The target is the S4 RNA-binding domain of tyrosine--tRNA ligase from Streptococcus pneumoniae.

Target sequence: NNIVELLVSSGIVNSKRQAREDVQNGAIYVNGDRIQDLDYVLSDADKLENELTVIRRGKKKYFVLTY

Starting nanobody, numbered sequentially along the chain: QWQLVESGGGLVQAGGSLRLSCTASGFTLSDFDMGWYRQTAGNEREWVALIFGETLTFYADSVKGRFTISRDNAKNTVYLQMNSLKPEDTAVYYCTAMAMPPDSDVPDRYWGQGTPVTVSS

Backbone model:
Amino acid sequence: NNIVELLVSSGIVNSKRQAREDVQNGAIYVNGDRIQDLDYVLSDADKLENELTVIRRGKKKYFVLTY
Amino acid sequence: QWQLVESGGGLVQAGGSLRLSCTASGFTLSDFDMGWYRQTAGNEREWVALIFGETLTFYADSVKGRFTISRDNAKNTVYLQMNSLKPEDTAVYYCTAMAMPPDSDVPDRYWGQGTPVTVSS
């Protein structure tokens, strides 16, 4: 349920090792906010009013999670 | 010095329109995801419109169909076109630049000082 597990289960990142590395390196953004805490868990505060979250990986890769 | 300066606010009658501008100096806006938030007295700052990259836009339900966010990279400016304004749109409007790569000295979010908008009935 943390950001690392979410990145893998959603298919944004292919492995937990790569996901941990991306988070630690500051390459992961949730609704425009950089997340570097490996234990971060998305909450209702990370859902835009339309029940979606925008994940950016790196500089220009955007992914939209819907609920 | 990095600055975001909002302009275009003011007093307008319900049903009217305003165009807010947010111009950056000291950095290049096209390197950032951008957004507009607003704050009313006694409430938390709430998102209004976001633009990720060049074209991926999202709007709060309360403003969909009435407000449009856009950017003009040549002018280093992001806009909020506000049409069909209602008294409940009265707020201080802030623009924000959301952080890009991890340079440790750059804040995660950068905010302007705000531009007040009052919509009278």

All structures and binding changes described here are computed predictions, not laboratory measurements.

## Variant 1

The first mutation is R to Y at position 109, in the binder's CDR3. R109 forms a salt bridge with target D33 and a hydrogen bond to the backbone of target N31. Predicted binding is worse than that of the starting design, which remains the incumbent, or best design so far. Y109 rests against target D33 and hydrogen-bonds to it, but a neutral ring probably cannot replace the charge pair.

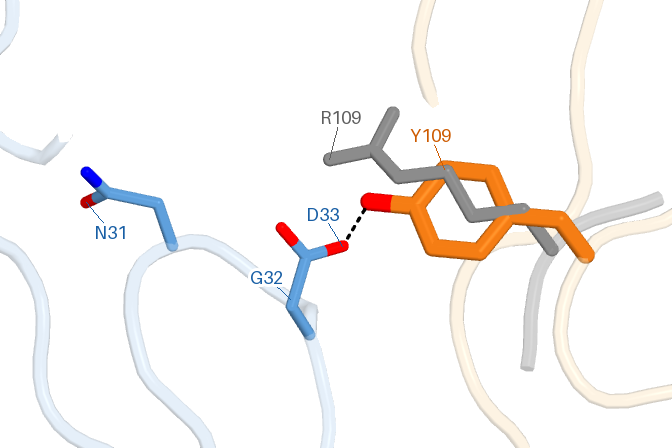
R to Y at position 109 beside target N31, G32 and D33, with the old side chain gray, the new one orange and target residues blue. In every panel, a dashed line is a polar contact in that particular model; the text goes by what most predictions agree on, which may be fewer bonds.

## Variant 2

Binder D33, in CDR1, forms a salt bridge with target R56 and both touches and hydrogen-bonds to target Y62. Relative to the incumbent, D to L at position 33 is predicted to strongly disfavor complex formation. No reliable binding arrangement emerges, plausibly because leucine can make neither polar interaction.

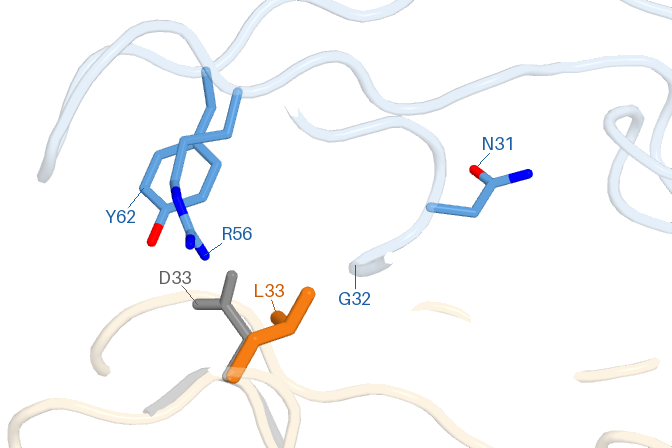
D to L at position 33, overlaid on the earlier pose, with target N31, G32, R56 and Y62.

## Variant 3

This variant combines Y to N at position 59 (CDR2) with P to M at position 102 (CDR3). Y59 has no consistent target contact, while P102 lies against target G26. The result is a stronger predicted hit and becomes the incumbent. N59 also lacks a consistent partner, and M102 only grazes target R34. These contacts do not explain the gain, and neither mutation can be credited alone.

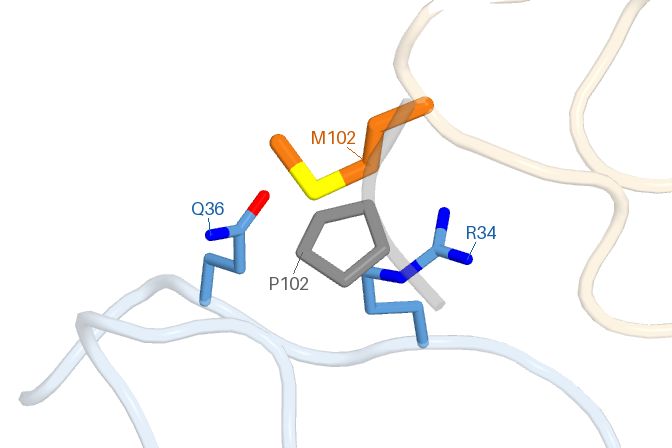
P to M at position 102, with the old binder overlaid on the new pose, near target R34 and Q36.

## Variant 4

Consider A to Y at position 99, where the CDR3 alanine sits against target Y29 and G32 and shares a backbone hydrogen bond with G32. The mutation worsens predicted binding. The backbones of Y99 and binder M100 now bond to target R56, while the bonds from M100 to target R34 and from binder R109 to target N31 disappear. The bulky ring probably forces the loop to shift.

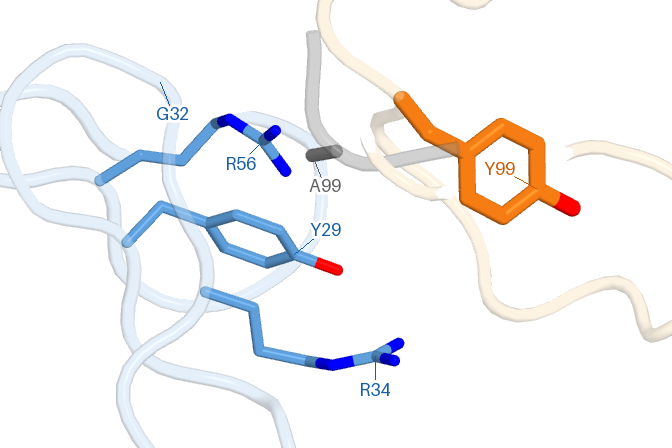
A to Y at position 99, with target Y29, G32, R34 and R56.

## Variant 5

M98 in CDR3 rests on target G32, a loop residue. Modeling suggests that, upon M to N at position 98, the binder loses much of its affinity. N98 keeps that contact and bonds to the G32 backbone, but binder A99 and R109 lose their hydrogen bonds to the same loop. The new bond apparently cannot compensate.

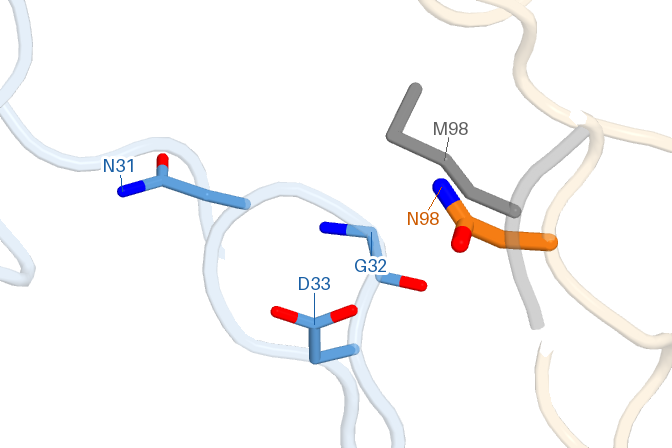
M to N at position 98, with target N31, G32 and D33.

## Variant 6

R to D at position 109 reverses the charge of the residue that engages target N31 and D33. Predicted binding is far worse than the incumbent's. D109 makes no lasting contact, and repulsion from target D33 may explain why it fares worse than tyrosine.

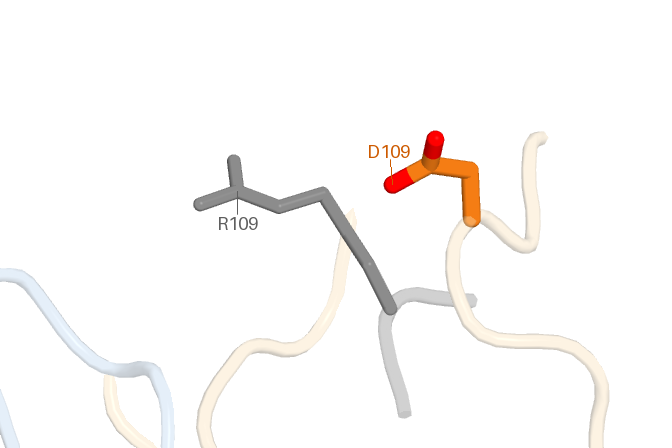
R to D at position 109, with the old binder overlaid on the new pose.

## Variant 7

D to L at position 33 recurs, now in the incumbent carrying N59 and M102, and removes the partner of target R56 and Y62. In the model, it again seems to strongly disfavor complex formation. The binder cannot be placed reliably, suggesting that it still depends on this aspartate.

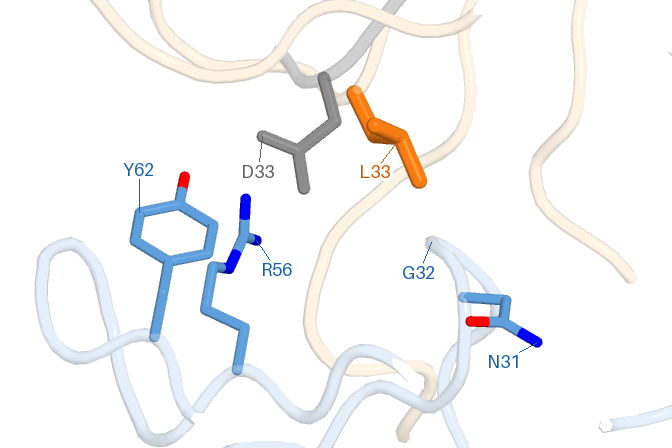
D to L at position 33, superimposed on the earlier pose, with target N31, G32, R56 and Y62.

## Variant 8

F58 in CDR2 lies against the target strand residues L52 and V54. The binder with F to M at position 58 is a stronger predicted hit and becomes the incumbent. M58 touches target L48, E49 and L52, while binder F52 gains contact with target L48 and binder L56 with target V54. Flexible methionine may let this hydrophobic cluster settle more closely, outweighing the loss of binder R109's bond to target N31.

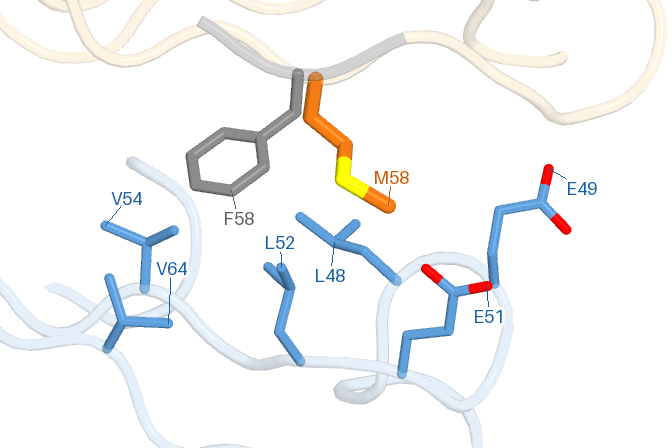
F to M at position 58, with target L48, E49, E51, L52, V54 and V64.

## Variant 9

Take L to Y at position 56, a CDR2 site touching target V54. This mutation worsens predicted binding. Y56 keeps that contact and also reaches target V64, so the contacts alone do not explain the decline.

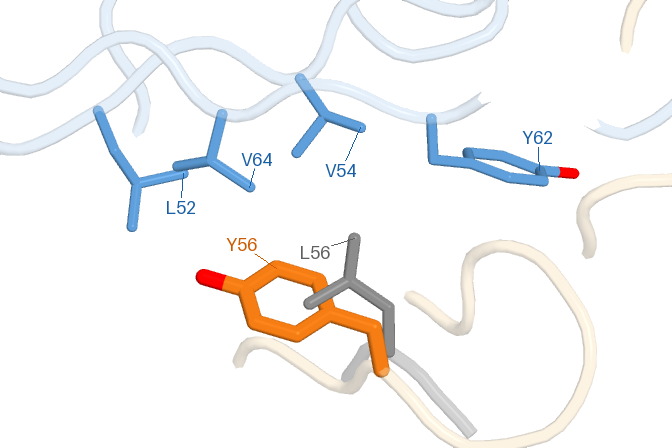
L to Y at position 56, with target L52, V54, Y62 and V64.

## Variant 10

M100 in CDR3 hydrogen-bonds through its backbone to target R34. Modeling suggests that the binder loses affinity upon M to L at position 100. L100 preserves the bond, leaving the cause unclear.

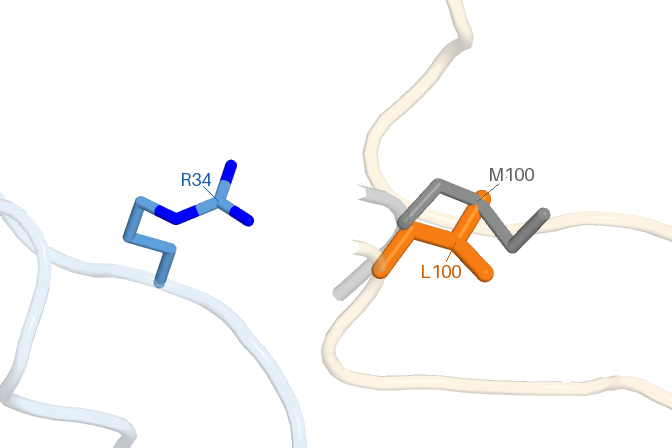
M to L at position 100, with target R34.

## Variant 11

G to W at position 53 (CDR2) accompanies R to N at position 109. The G53 backbone bonds to target Y62, and R109 pairs with target D33. Predicted binding is far worse than the incumbent's. W53 leans on Y62 without the hydrogen bond, and N109 only brushes target G32 and D33. Either lost interaction could be responsible, although the result fits the other replacements of R109.

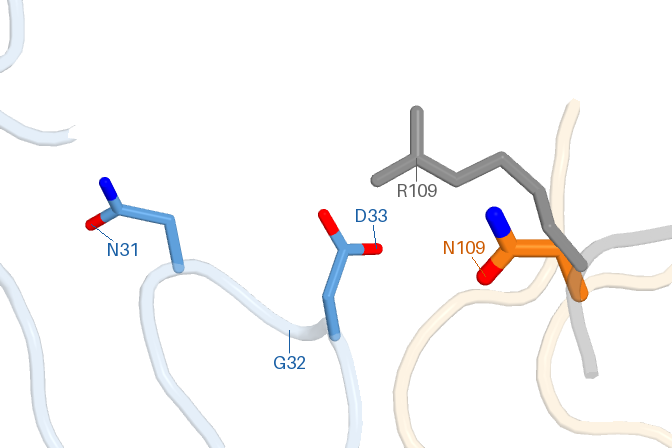
R to N at position 109, with target N31, G32 and D33.

## Variant 12

Here L to V at position 56 joins M to W at position 100. L56 touches target V54, and the M100 backbone bonds to target R34. Relative to the incumbent, the pair is predicted to disfavor complex formation. V56 scarcely reaches target V54 and V64, while the W100 backbone bonds to target Y29 and R34. Valine may be too short, but its effect cannot be separated from tryptophan's.

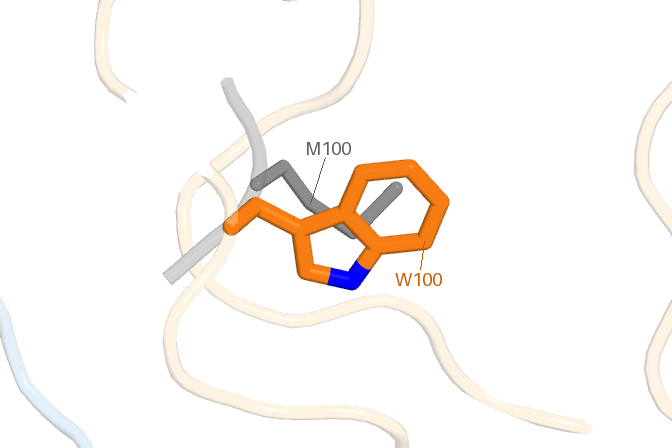
A close-up of M to W at position 100.

## Variant 13

M to I at position 98 alters the side chain lying on target G32. This binder is a much weaker predicted hit than the incumbent, with no dependable docked arrangement. Isoleucine and asparagine are both branched and shorter than methionine, so this site may need a long, slender chain, beyond simple hydrophobicity.

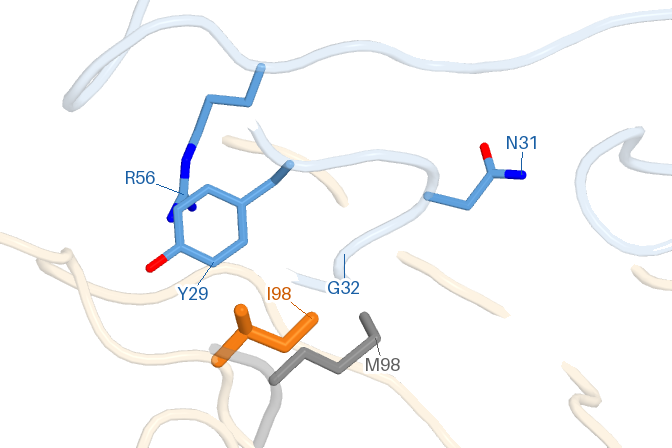
M to I at position 98, with target Y29, N31, G32 and R56.

## Variant 14

Consider F to H at position 52, where the CDR2 ring nestles among target N31, L48, V54 and Y62. The mutation sharply worsens predicted binding, and the complex becomes uncertain. Histidine is probably too small and polar for this largely hydrophobic patch.

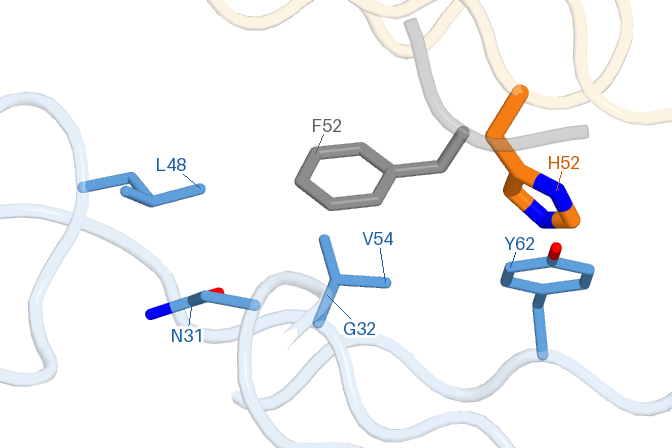
F to H at position 52, with target N31, G32, L48, V54 and Y62.

## Variant 15

This variant pairs L to V at position 50 with F to S at position 52. Both original CDR2 residues touch target L48, and F52 also meets target N31, V54 and Y62. Modeling suggests a large loss of affinity and yields no trustworthy complex. Shrinking both side chains likely hollows out the hydrophobic cluster, though this variant cannot apportion the loss.

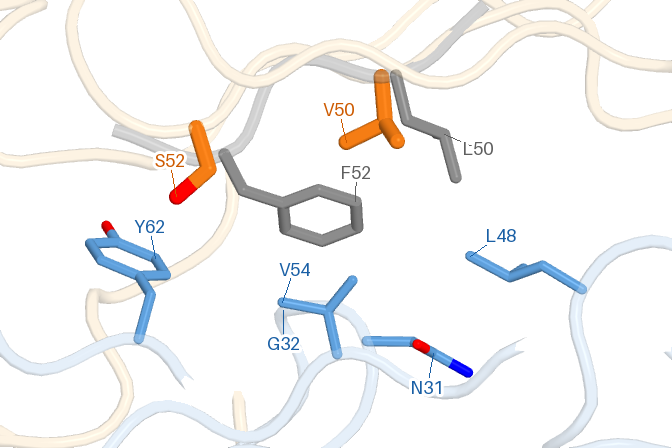
L to V at position 50 and F to S at position 52, overlaid on the earlier pose, with target N31, L48, V54 and Y62.

## Variant 16

D to I at position 33 replaces the binder's carboxylate beside target R56 and Y62. Predicted binding is far worse than the incumbent's, and no convincing arrangement is found. As with leucine, a hydrocarbon presumably leaves these polar partners unsatisfied.

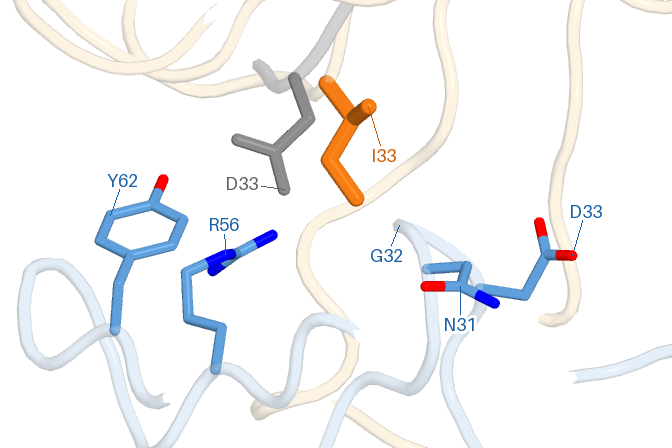
D to I at position 33, overlaid on the earlier pose, with target N31, G32, D33, R56 and Y62.

## Variant 17

N59 in CDR2 now lightly touches target E49. Relative to the incumbent, N to D at position 59 seems to leave predicted complex formation about unchanged, and the incumbent keeps N59. D59 also only skims E49, probably too loosely for the added charge to matter.

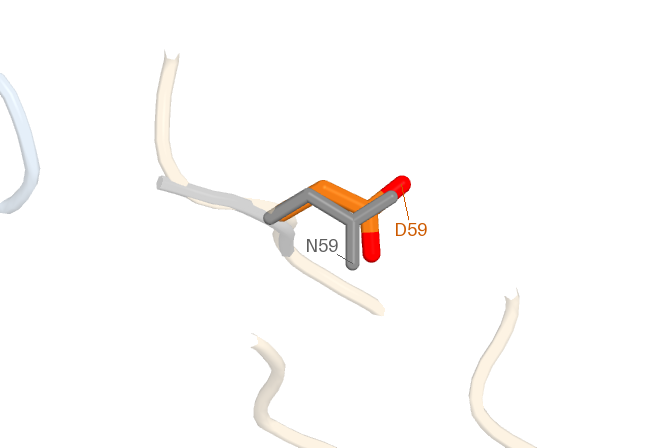
A close-up of N to D at position 59.

## Variant 18

F to S at position 52, now alone, removes the ring that meets target N31, L48, V54 and Y62. This binder is a much weaker predicted hit than the incumbent and has no reliable placement. Serine thus causes a large decline even with binder L50 intact, likely by leaving the hydrophobic patch uncovered.

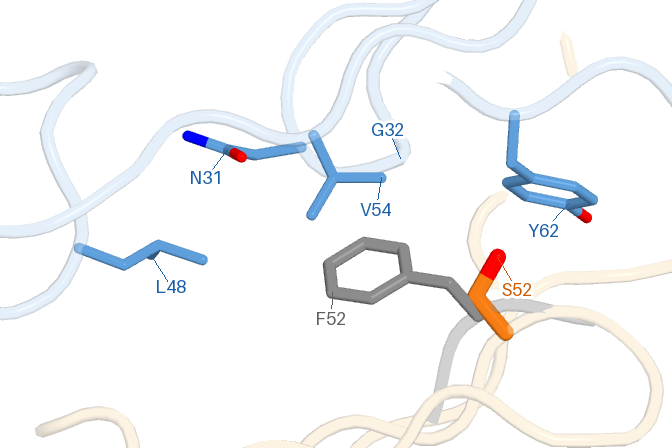
F to S at position 52, overlaid on the earlier pose, with target N31, G32, L48, V54 and Y62.

## What the predictions favor

The best design is variant 8, which carries Y to N at position 59, P to M at position 102 and F to M at position 58. Its predicted binding is far better than the starting design's. In its confidently modeled interface, binder M102 rests against target N25 and R34.

Final sequence: QWQLVESGGGLVQAGGSLRLSCTASGFTLSDFDMGWYRQTAGNEREWVALIFGETLTMNADSVKGRFTISRDNAKNTVYLQMNSLKPEDTAVYYCTAMAMPMDSDVPDRYWGQGTPVTVSS

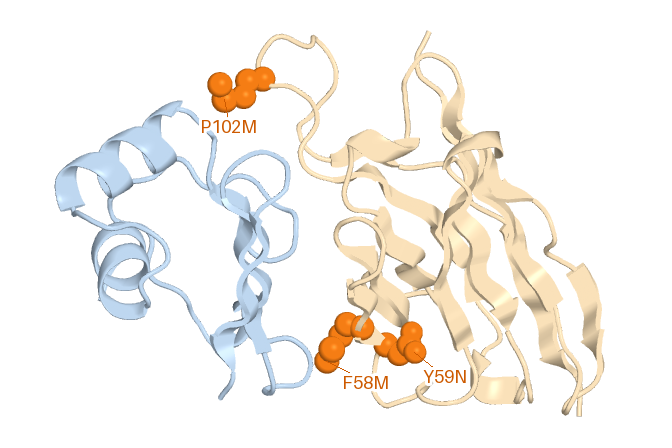
The final complex, with the target pale blue, the binder pale orange and side chains that differ from the start as orange spheres.

The predictions favor a hydrophobic CDR2 over target L48, L52, V54 and Y62. On the binder, this means phenylalanine at 52, methionine over phenylalanine at 58, and leucine over tyrosine at 56, with W47 and L50 alongside.

They also favor complementary charges: binder D33 against target R56, and binder R109 against target D33. Binder D108 pairs with target R34, although no variant tests it. In CDR3, they prefer methionine at 98 and 100 and a small residue at 99, where the backbone hydrogen-bonds to the target. Position 59, in CDR2, accepts asparagine or aspartate.

The changes to avoid in the binder, according to the predictions, are hydrophobic residues at 33, smaller polar residues at 52, short branched residues at 98, bulk at 99 and loss of the positive charge at 109.